# Designing a minibinder against a Rhizobiaceae ACT domain

A tryptophan, with its broad, flat indole ring, is the landmark of this binding site. It sits on a β-strand of the target, an ACT domain-containing protein from Rhizobiaceae, and our starting point is a 66-residue minibinder modelled against that strand.

Target sequence: MPHKLLIRLVDAEYAITRLNVGSQMPEWLPGPGFWTVSSSREEMTLVCRAARVPSSTQSSLGWRCFRIEQHFSVDVPGVLSSVLRPLSAAGIGVFANSTFSTDYIFVPGSDLDKAVQALKEHGHEITI

Starting binder sequence: DEVTVRRQLVDVESDGETFEASATLTKEGDDEVITLSSEDDNVPPIVSFDVTIDGETFSFTFSAAQ

Predicted complex (target, then binder):
């Protein structure tokens, strides 16, 4: 059986910023609320509340965040995919971050109503 | 190639203060992605720090405000 999750829509707009590999992290990145830095051999990617990003910084804006409110161990199969599949089936582009405690799923704000509907139809509970 | 994922809670220290963060190391072949994330509302000013996960150490350096 697919998981039926309690999912919270985070009350903030998010931004995704890409930097060249080896860049120093901007001093504005850390702060209250969820933020990430990811580094690979190809690029560095920042995720944070959009309000933190300076106006001079080129970023992908307008993202909204769904947070899974249950904590699952990394060994539990199908939790993240139970969120990603209905979004993909609805034609919604997503970006996801998995943490030690839970998963964060980002969708474009222009697709928010469609995303909420797709998740509810799949059996998930959305809180705001 | 096989994909492995390691997740770890870490205490990040900066300038005598600490906050808790999540470190995730994803490996596929020779490709590595290290992600550091936090949802702590009390994040202090950060200068730089190291994270050790799965026997590997990753350094994060913040640019100074000018």
């Amino acid at each position: 059986m697919p998981h039926k999750l309690l999912i919270r829509l985070v009350d903030a707009e998010y931004a995704i910023t890409r930097l060249n590999v080896g860049s120093q992290m901007p001093e504005w990145l850390p702060g209250p609320g969820f933020w990430t830095v990811s580094s690979s051999r190809e690029e560095m990617t920042l995720v944070c509340r959009a309000a933190r990003v300076p106006s001079s910084t080129q970023s992908s804006l307008g993202w909204r965040c769904f947070r899974i409110e249950q904590h699952f161990s990394v060994d539990v199969p199908g939790v993240l995919s139970s969120v990603l599949r209905p979004l993909s089936a609805a034609g919604i582009g997503v970006f996801a971050n998995s943490t030690f405690s839970t998963d964060y799923i980002f969708v474009p704000g222009s697709d928010l109503d469609k995303a909420v509907q797709a998740l509810k139809e799949h059996g998930h509970e959305i809180t705001i | 190639d096989e994909v492995t994922v390691r997740r770890q809670l870490v205490d990040v220290e900066s300038d005598g203060e600490t906050f808790e963060a999540s470190a995730t190391l994803t490996k596929e072949g020779d490709d590595e992605v290290i992600t550091l994330s936090s949802e702590d509302d009390n994040v202090p000013p950060i200068v730089s720090f190291d994270v050790t996960i799965d026997g590997e150490t990753f350094s994060f350096t913040f640019s100074a405000a000018q």

All structures and binding effects described here come from computation, and none has been measured.

The tryptophan is target W35. In the starting model, the binder's third strand pairs with the strand that carries it, forming backbone hydrogen bonds from binder I34, L36 and S38 to target S39, V37 and W35, respectively. Binder R7 and L9 lie against target F100, while the binder's tail follows the target loop from Q24 to P30. Each step mutates the current lead, the best binder so far, and is judged against it.

## Step 1: E32D

E32D, when placed in the starting binder, unfavorably shifts predicted binding. Position 32, on the binder's third strand, only grazes target S39, S40 and R41, whether it holds glutamate or the shorter aspartate. Elsewhere, binder E39 gains a salt bridge to target R8 and packing against R67 and Y104, so the contacts do not explain the decline. The starting binder remains the current lead.

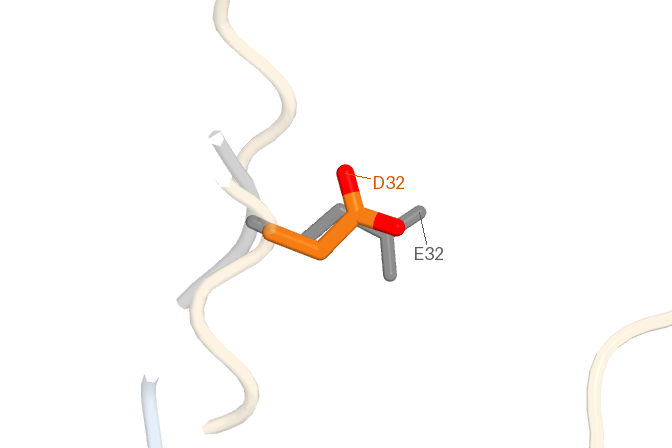
E32D, with the old side chain in gray and the new one in orange; target residues, blue in these close-ups, are too distant to appear here. Each close-up shows one of several predicted models, with close polar atoms joined by dashes; the description keeps to bonds found in a majority of the models.

## Step 2: L36V

Introduced into this binder, L36V is a predicted improvement for binding. Both residues make the same backbone hydrogen bond to target V37, in the middle of the paired strands. Valine branches at its β-carbon and favors an extended backbone, so it may steady the strand that the target recognizes. L36V joins the current lead.

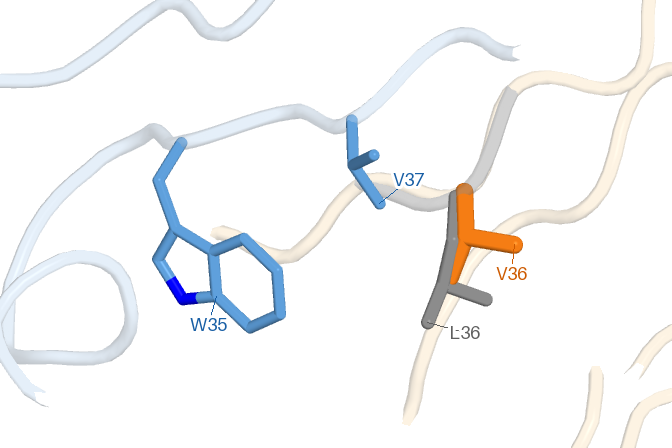
L36V beside target W35 and V37.

## Step 3: F62P

For this binder, F62P is computed to help binding. In the binder's tail, phenylalanine lies against target M25 and P30, whereas proline touches M25 and E27. Binder T61 loses its contacts with target Q24 and M25, and binder S63 gives up a hydrogen bond to M25. Farther away, binder R7 gains packing and a hydrogen bond at target S98, and binder V33 meets target S40.

Proline restricts backbone rotation and may preorganize the tail, although the distant changes could also contribute. F62P is carried forward with L36V.

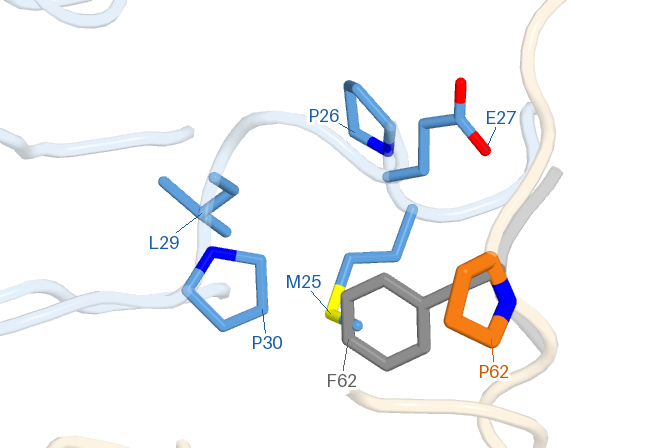
F62P against target M25, P26, E27, L29 and P30.

## Step 4: S38I

If S38I is engineered into this binder, the target is expected to find it a looser partner. Isoleucine preserves serine's backbone hydrogen bond and packing with target W35. Some contacts appear elsewhere, but binder S37 loses target T36, and binder P62 and S63 lose target E27 and Q24. A bulkier side chain beside the indole may nudge the binder out of position. Serine stays.

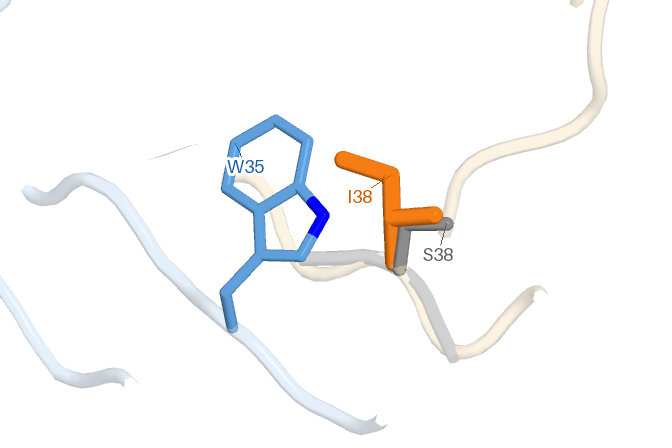
S38I next to target W35.

## Step 5: V36A

Consider V36A, which worsens predicted binding. The backbone bond to target V37 survives, but binder R7 loses its hydrogen bond to target S98, and binder Q66 no longer rests on target P26. Alanine, like leucine, lacks a β-branch, so valine's advantage over both plausibly reflects support for the strand. The current lead keeps V36.

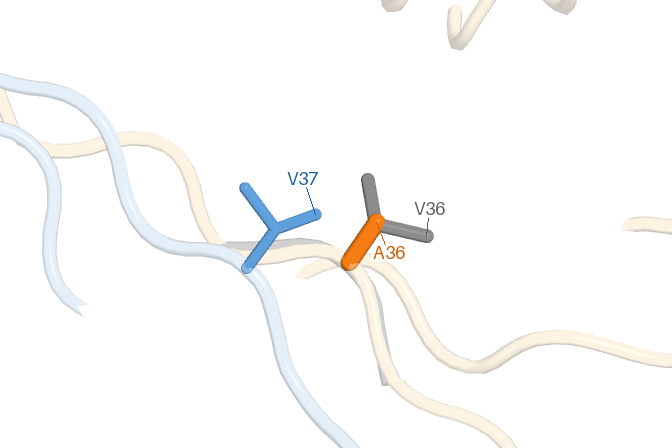
V36A opposite target V37.

## Step 6: D40P/T61D

In the current lead, D40P/T61D shifts predicted binding sharply for the worse. Loop position 40 goes from brushing target G31 and P32 to brushing R67 and Y104, while D61 in the tail gains a backbone bond to target M25. Binder E39 loses its salt bridge to target R67 and its hydrogen bond to Y104, bonding to S101 instead, and binder D41 releases target G33.

Proline may distort the end of the third strand and misdirect the neighboring carboxylate, but the two mutations cannot be judged separately. Neither is kept.

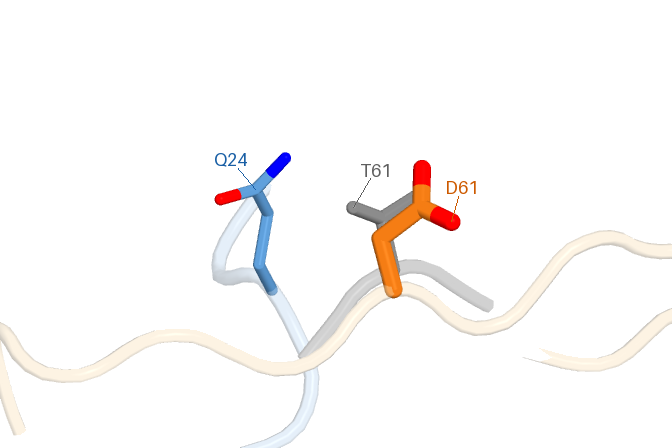
T61D near target Q24.

## Step 7: E32Q/E39D

The pair E32Q/E39D is an improvement for modelled binding. Binder position 32 loses its charge and still makes only glancing contact with target S39, S40 and R41. At the other end of the strand, D39 preserves glutamate's salt bridge to target R67 and hydrogen bond to Y104, and adds packing against F34 and Y104 and a hydrogen bond to the F34 backbone. Binder D40 now bonds to the backbone of target G33, while binder D30 and D41 lose hydrogen bonds to target R41 and G33, respectively.

The shorter aspartate seems to fit this polar site more snugly, though neither mutation is tested alone. Both enter the current lead.

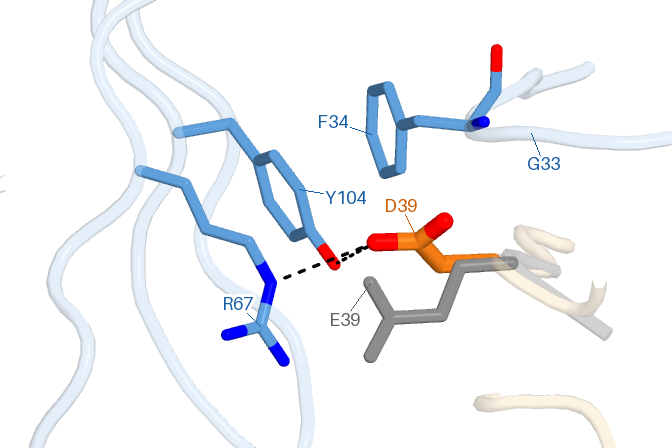
E39D among target G33, F34, R67 and Y104.

## Step 8: D39I

D39I is predicted to hinder binding severely. Aspartate's contacts with target F34, R67 and Y104 all vanish, leaving isoleucine barely within reach of S101. Binder D40 and V43 also lose target G33 and G31, and a few new contacts elsewhere do not compensate. A hydrocarbon side chain can neither pair with arginine's charge nor accept a hydrogen bond from tyrosine, which probably accounts for the large penalty. D39 stays.

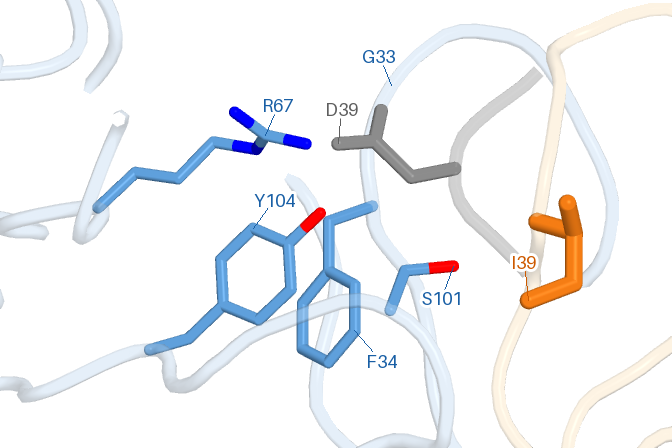
D39I with target G33, F34, R67, S101 and Y104.

## Step 9: Q66M

With Q66M, the binder becomes a looser partner in the model. The terminal glutamine makes a hydrogen bond through its backbone to target W28, and methionine exchanges this for packing against target L19. The greasier side chain may draw the tail toward a contact worth less than the one it abandons. Q66 is retained.

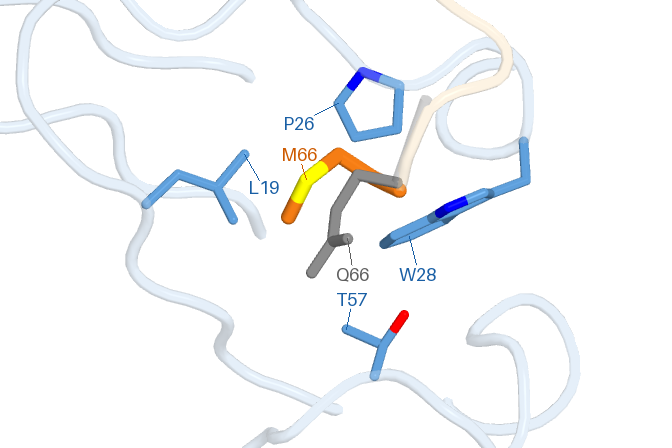
Q66M near target L19, P26, W28 and T57.

## Step 10: V43A

Now take V43A, which is expected to weaken binding. Valine, in the loop after the binder's third strand, rests on target G31, whereas alanine makes no lasting contact. Binder D41 replaces D40 in bonding to target G33, and binder I46 reaches target W35. Glycine leaves its backbone exposed for a neighbor to cover, and alanine is probably too short to do so. The current lead keeps V43.

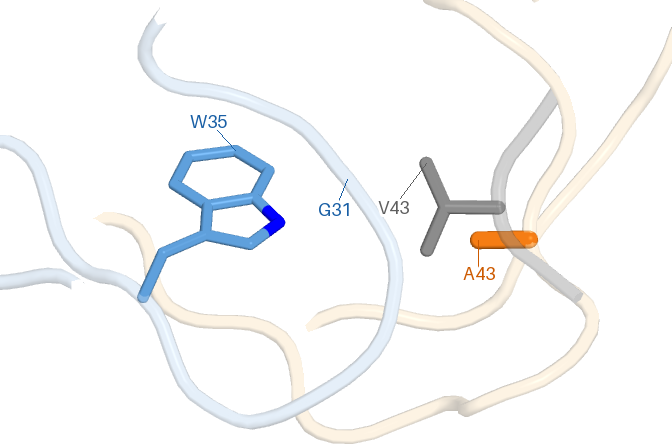
V43A near target G31 and W35.

## Step 11: L9W

Placed in the current lead, L9W moves predicted binding in an unfavorable direction. Leucine, on the binder's first strand, lies against target F100. Tryptophan keeps that contact and extends to S101, while the backbone of binder D30 gains a hydrogen bond to target R41. These additions offer no clear reason for the decline, and they show that a larger footprint need not be a better one. L9 stays.

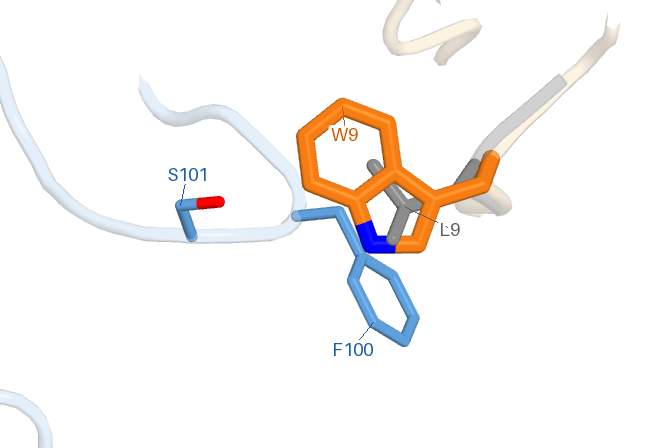
L9W against target F100 and S101.

## Step 12: V36I/V43S

Introduced together, V36I/V43S is a computed setback for binding. Binder I36 maintains the backbone bond to target V37, and S43 trades valine's packing on target G31 for a hydrogen bond to its backbone. Binder I46 gains target W35, but binder V33 loses target S40.

Isoleucine is β-branched like valine, so the loss may come from its extra bulk or from serine's poorer cover of G31. The pair leaves this unresolved, and both valines remain.

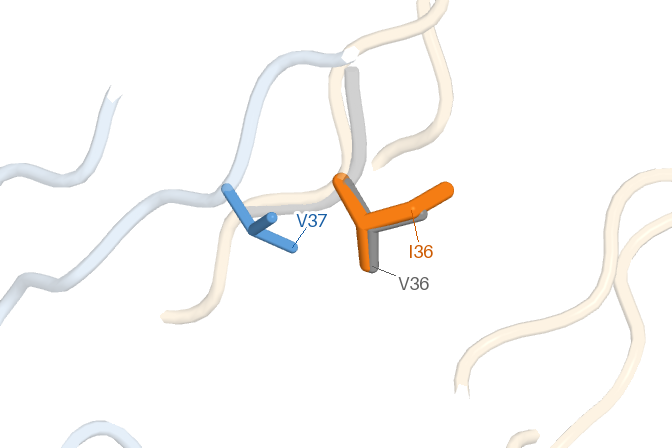
V36I opposite target V37.

## Step 13: D39Q

For this binder, D39Q hinders predicted binding. Glutamine touches target G33 and F34 and keeps the hydrogen bond to the F34 backbone, but it loses R67 and Y104. The backbone bond from binder D40 to target G33 is also lost, with D41 bonding there instead.

The penalty is smaller than with isoleucine, suggesting that a neutral polar group does part of the job and that a carboxylate is needed to engage R67. D39 is retained.

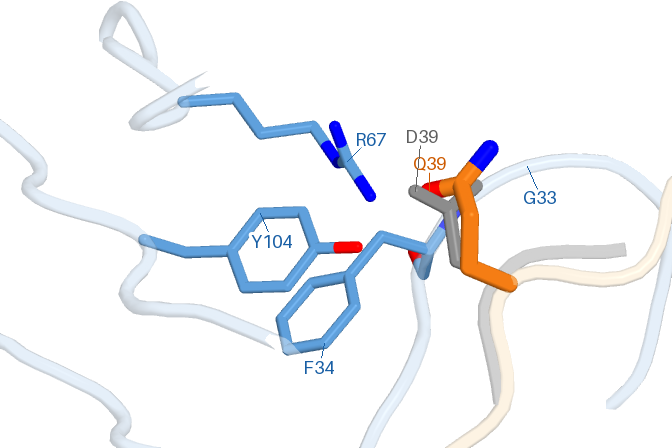
D39Q with target G33, F34, R67 and Y104.

## Step 14: R7M/A64M

If R7M/A64M is built in, the target is predicted to hold the binder more loosely. Arginine on the binder's first strand stretches across target S98, T99 and F100, but methionine finds no stable contact. In the tail, M64 touches target E27 just as alanine does. Binder T4 and R6 take over from L9 at target F100, and binder V33 and D40 lose target S40 and G33.

The first strand appears to slip without arginine, although A64M may share responsibility. Neither mutation is adopted.

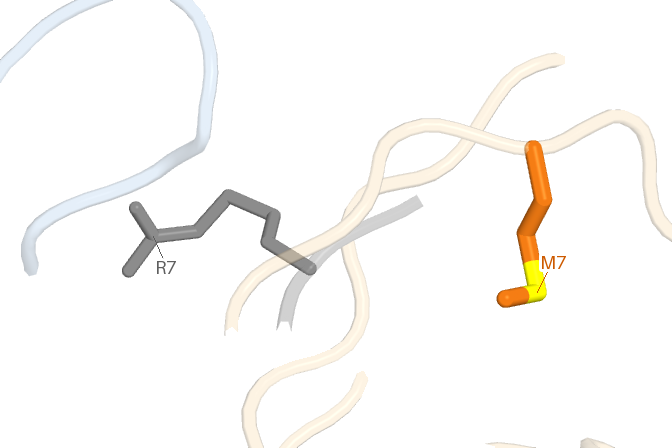
R7M, with the old binder laid onto the new pose and no target residue close enough to be drawn.

## Step 15: V43W/A64R

Consider V43W/A64R, which worsens binding in the model. Binder W43 expands valine's contact with target G31 to include P30 and W35, and R64 adds a salt bridge to alanine's packing on target E27. Binder F49 also reaches target W35. However, binder F19, V33 and I46 lose target W35, S40 and P30, respectively.

The new indole may displace established contacts, but its effect cannot be separated from that of the arginine. The current lead is unchanged.

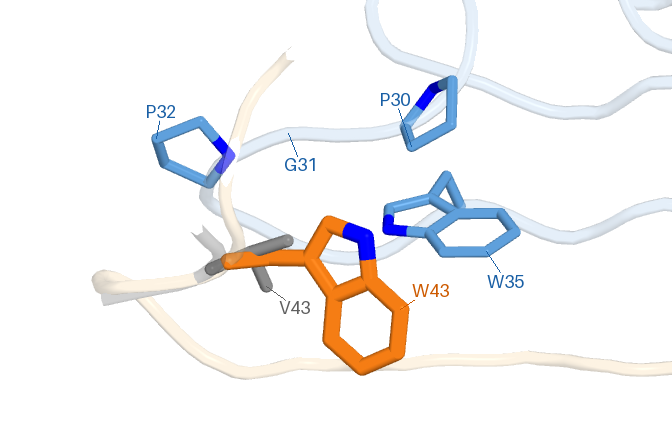
V43W among target P30, G31, P32 and W35.

## Step 16: S37N/F60I

S37N/F60I, when placed in the current lead, shifts predicted binding very unfavorably. On the binder's third strand, N37 keeps serine's contacts with target F34 and T36 and adds T99. On the fifth, I60 keeps phenylalanine's contact with target V37 and adds M25. Binder S63 loses its backbone bond to target E27.

These modest changes do not account for so large a decline. Crowding by asparagine and loss of the aromatic ring are both possible causes, and neither mutation is kept.

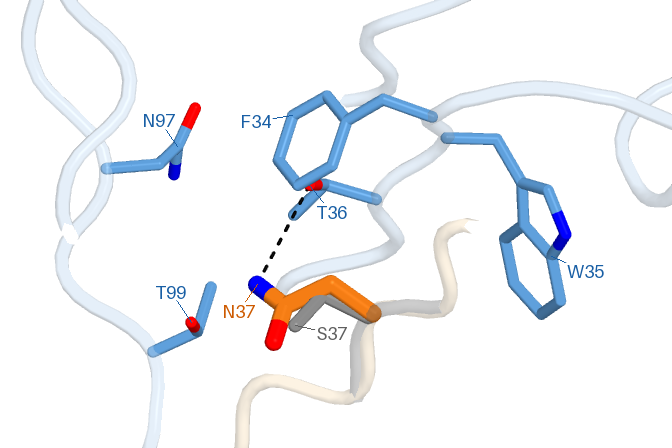
S37N among target F34, W35, T36, N97 and T99.

## The final design

The best design overall is E32Q/L36V/E39D/F62P, reached in step 7. It is predicted to bind far better than the starting binder, and its interface is modelled with confidence.

Final binder sequence: DEVTVRRQLVDVESDGETFEASATLTKEGDDQVITVSSDDDNVPPIVSFDVTIDGETFSFTPSAAQ

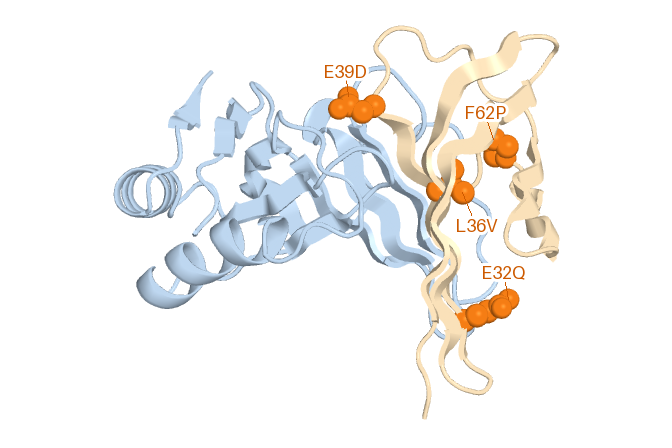
The final complex, with the target in pale blue, the binder in pale orange and the side chains that differ from the start as orange spheres.

## What this target wants from a binder

The predictions favor a binder strand that pairs, through positions 34, 36 and 38, with target S39, V37 and W35. Valine is preferred over leucine or alanine at binder position 36, and serine over isoleucine at 38. At position 39, they favor a carboxylate facing target R67 and Y104, with aspartate present in the best design.

Around this strand, the models favor moderate hydrophobic side chains, with binder L9 on target F100 and V43 on G31. In the tail, they prefer proline at 62, beside target M25 and E27, and glutamine at 66, near W28. Binder R7, S37 and F60 also carry contacts and are sensible to retain, though each was changed only as part of a pair.

Above all, the predictions argue against removing the charge at position 39, especially with a hydrophobic replacement, and against D40P/T61D and S37N/F60I. They also discourage adding bulk merely to touch more of the target, since several such variants gain contacts yet are predicted to bind less well.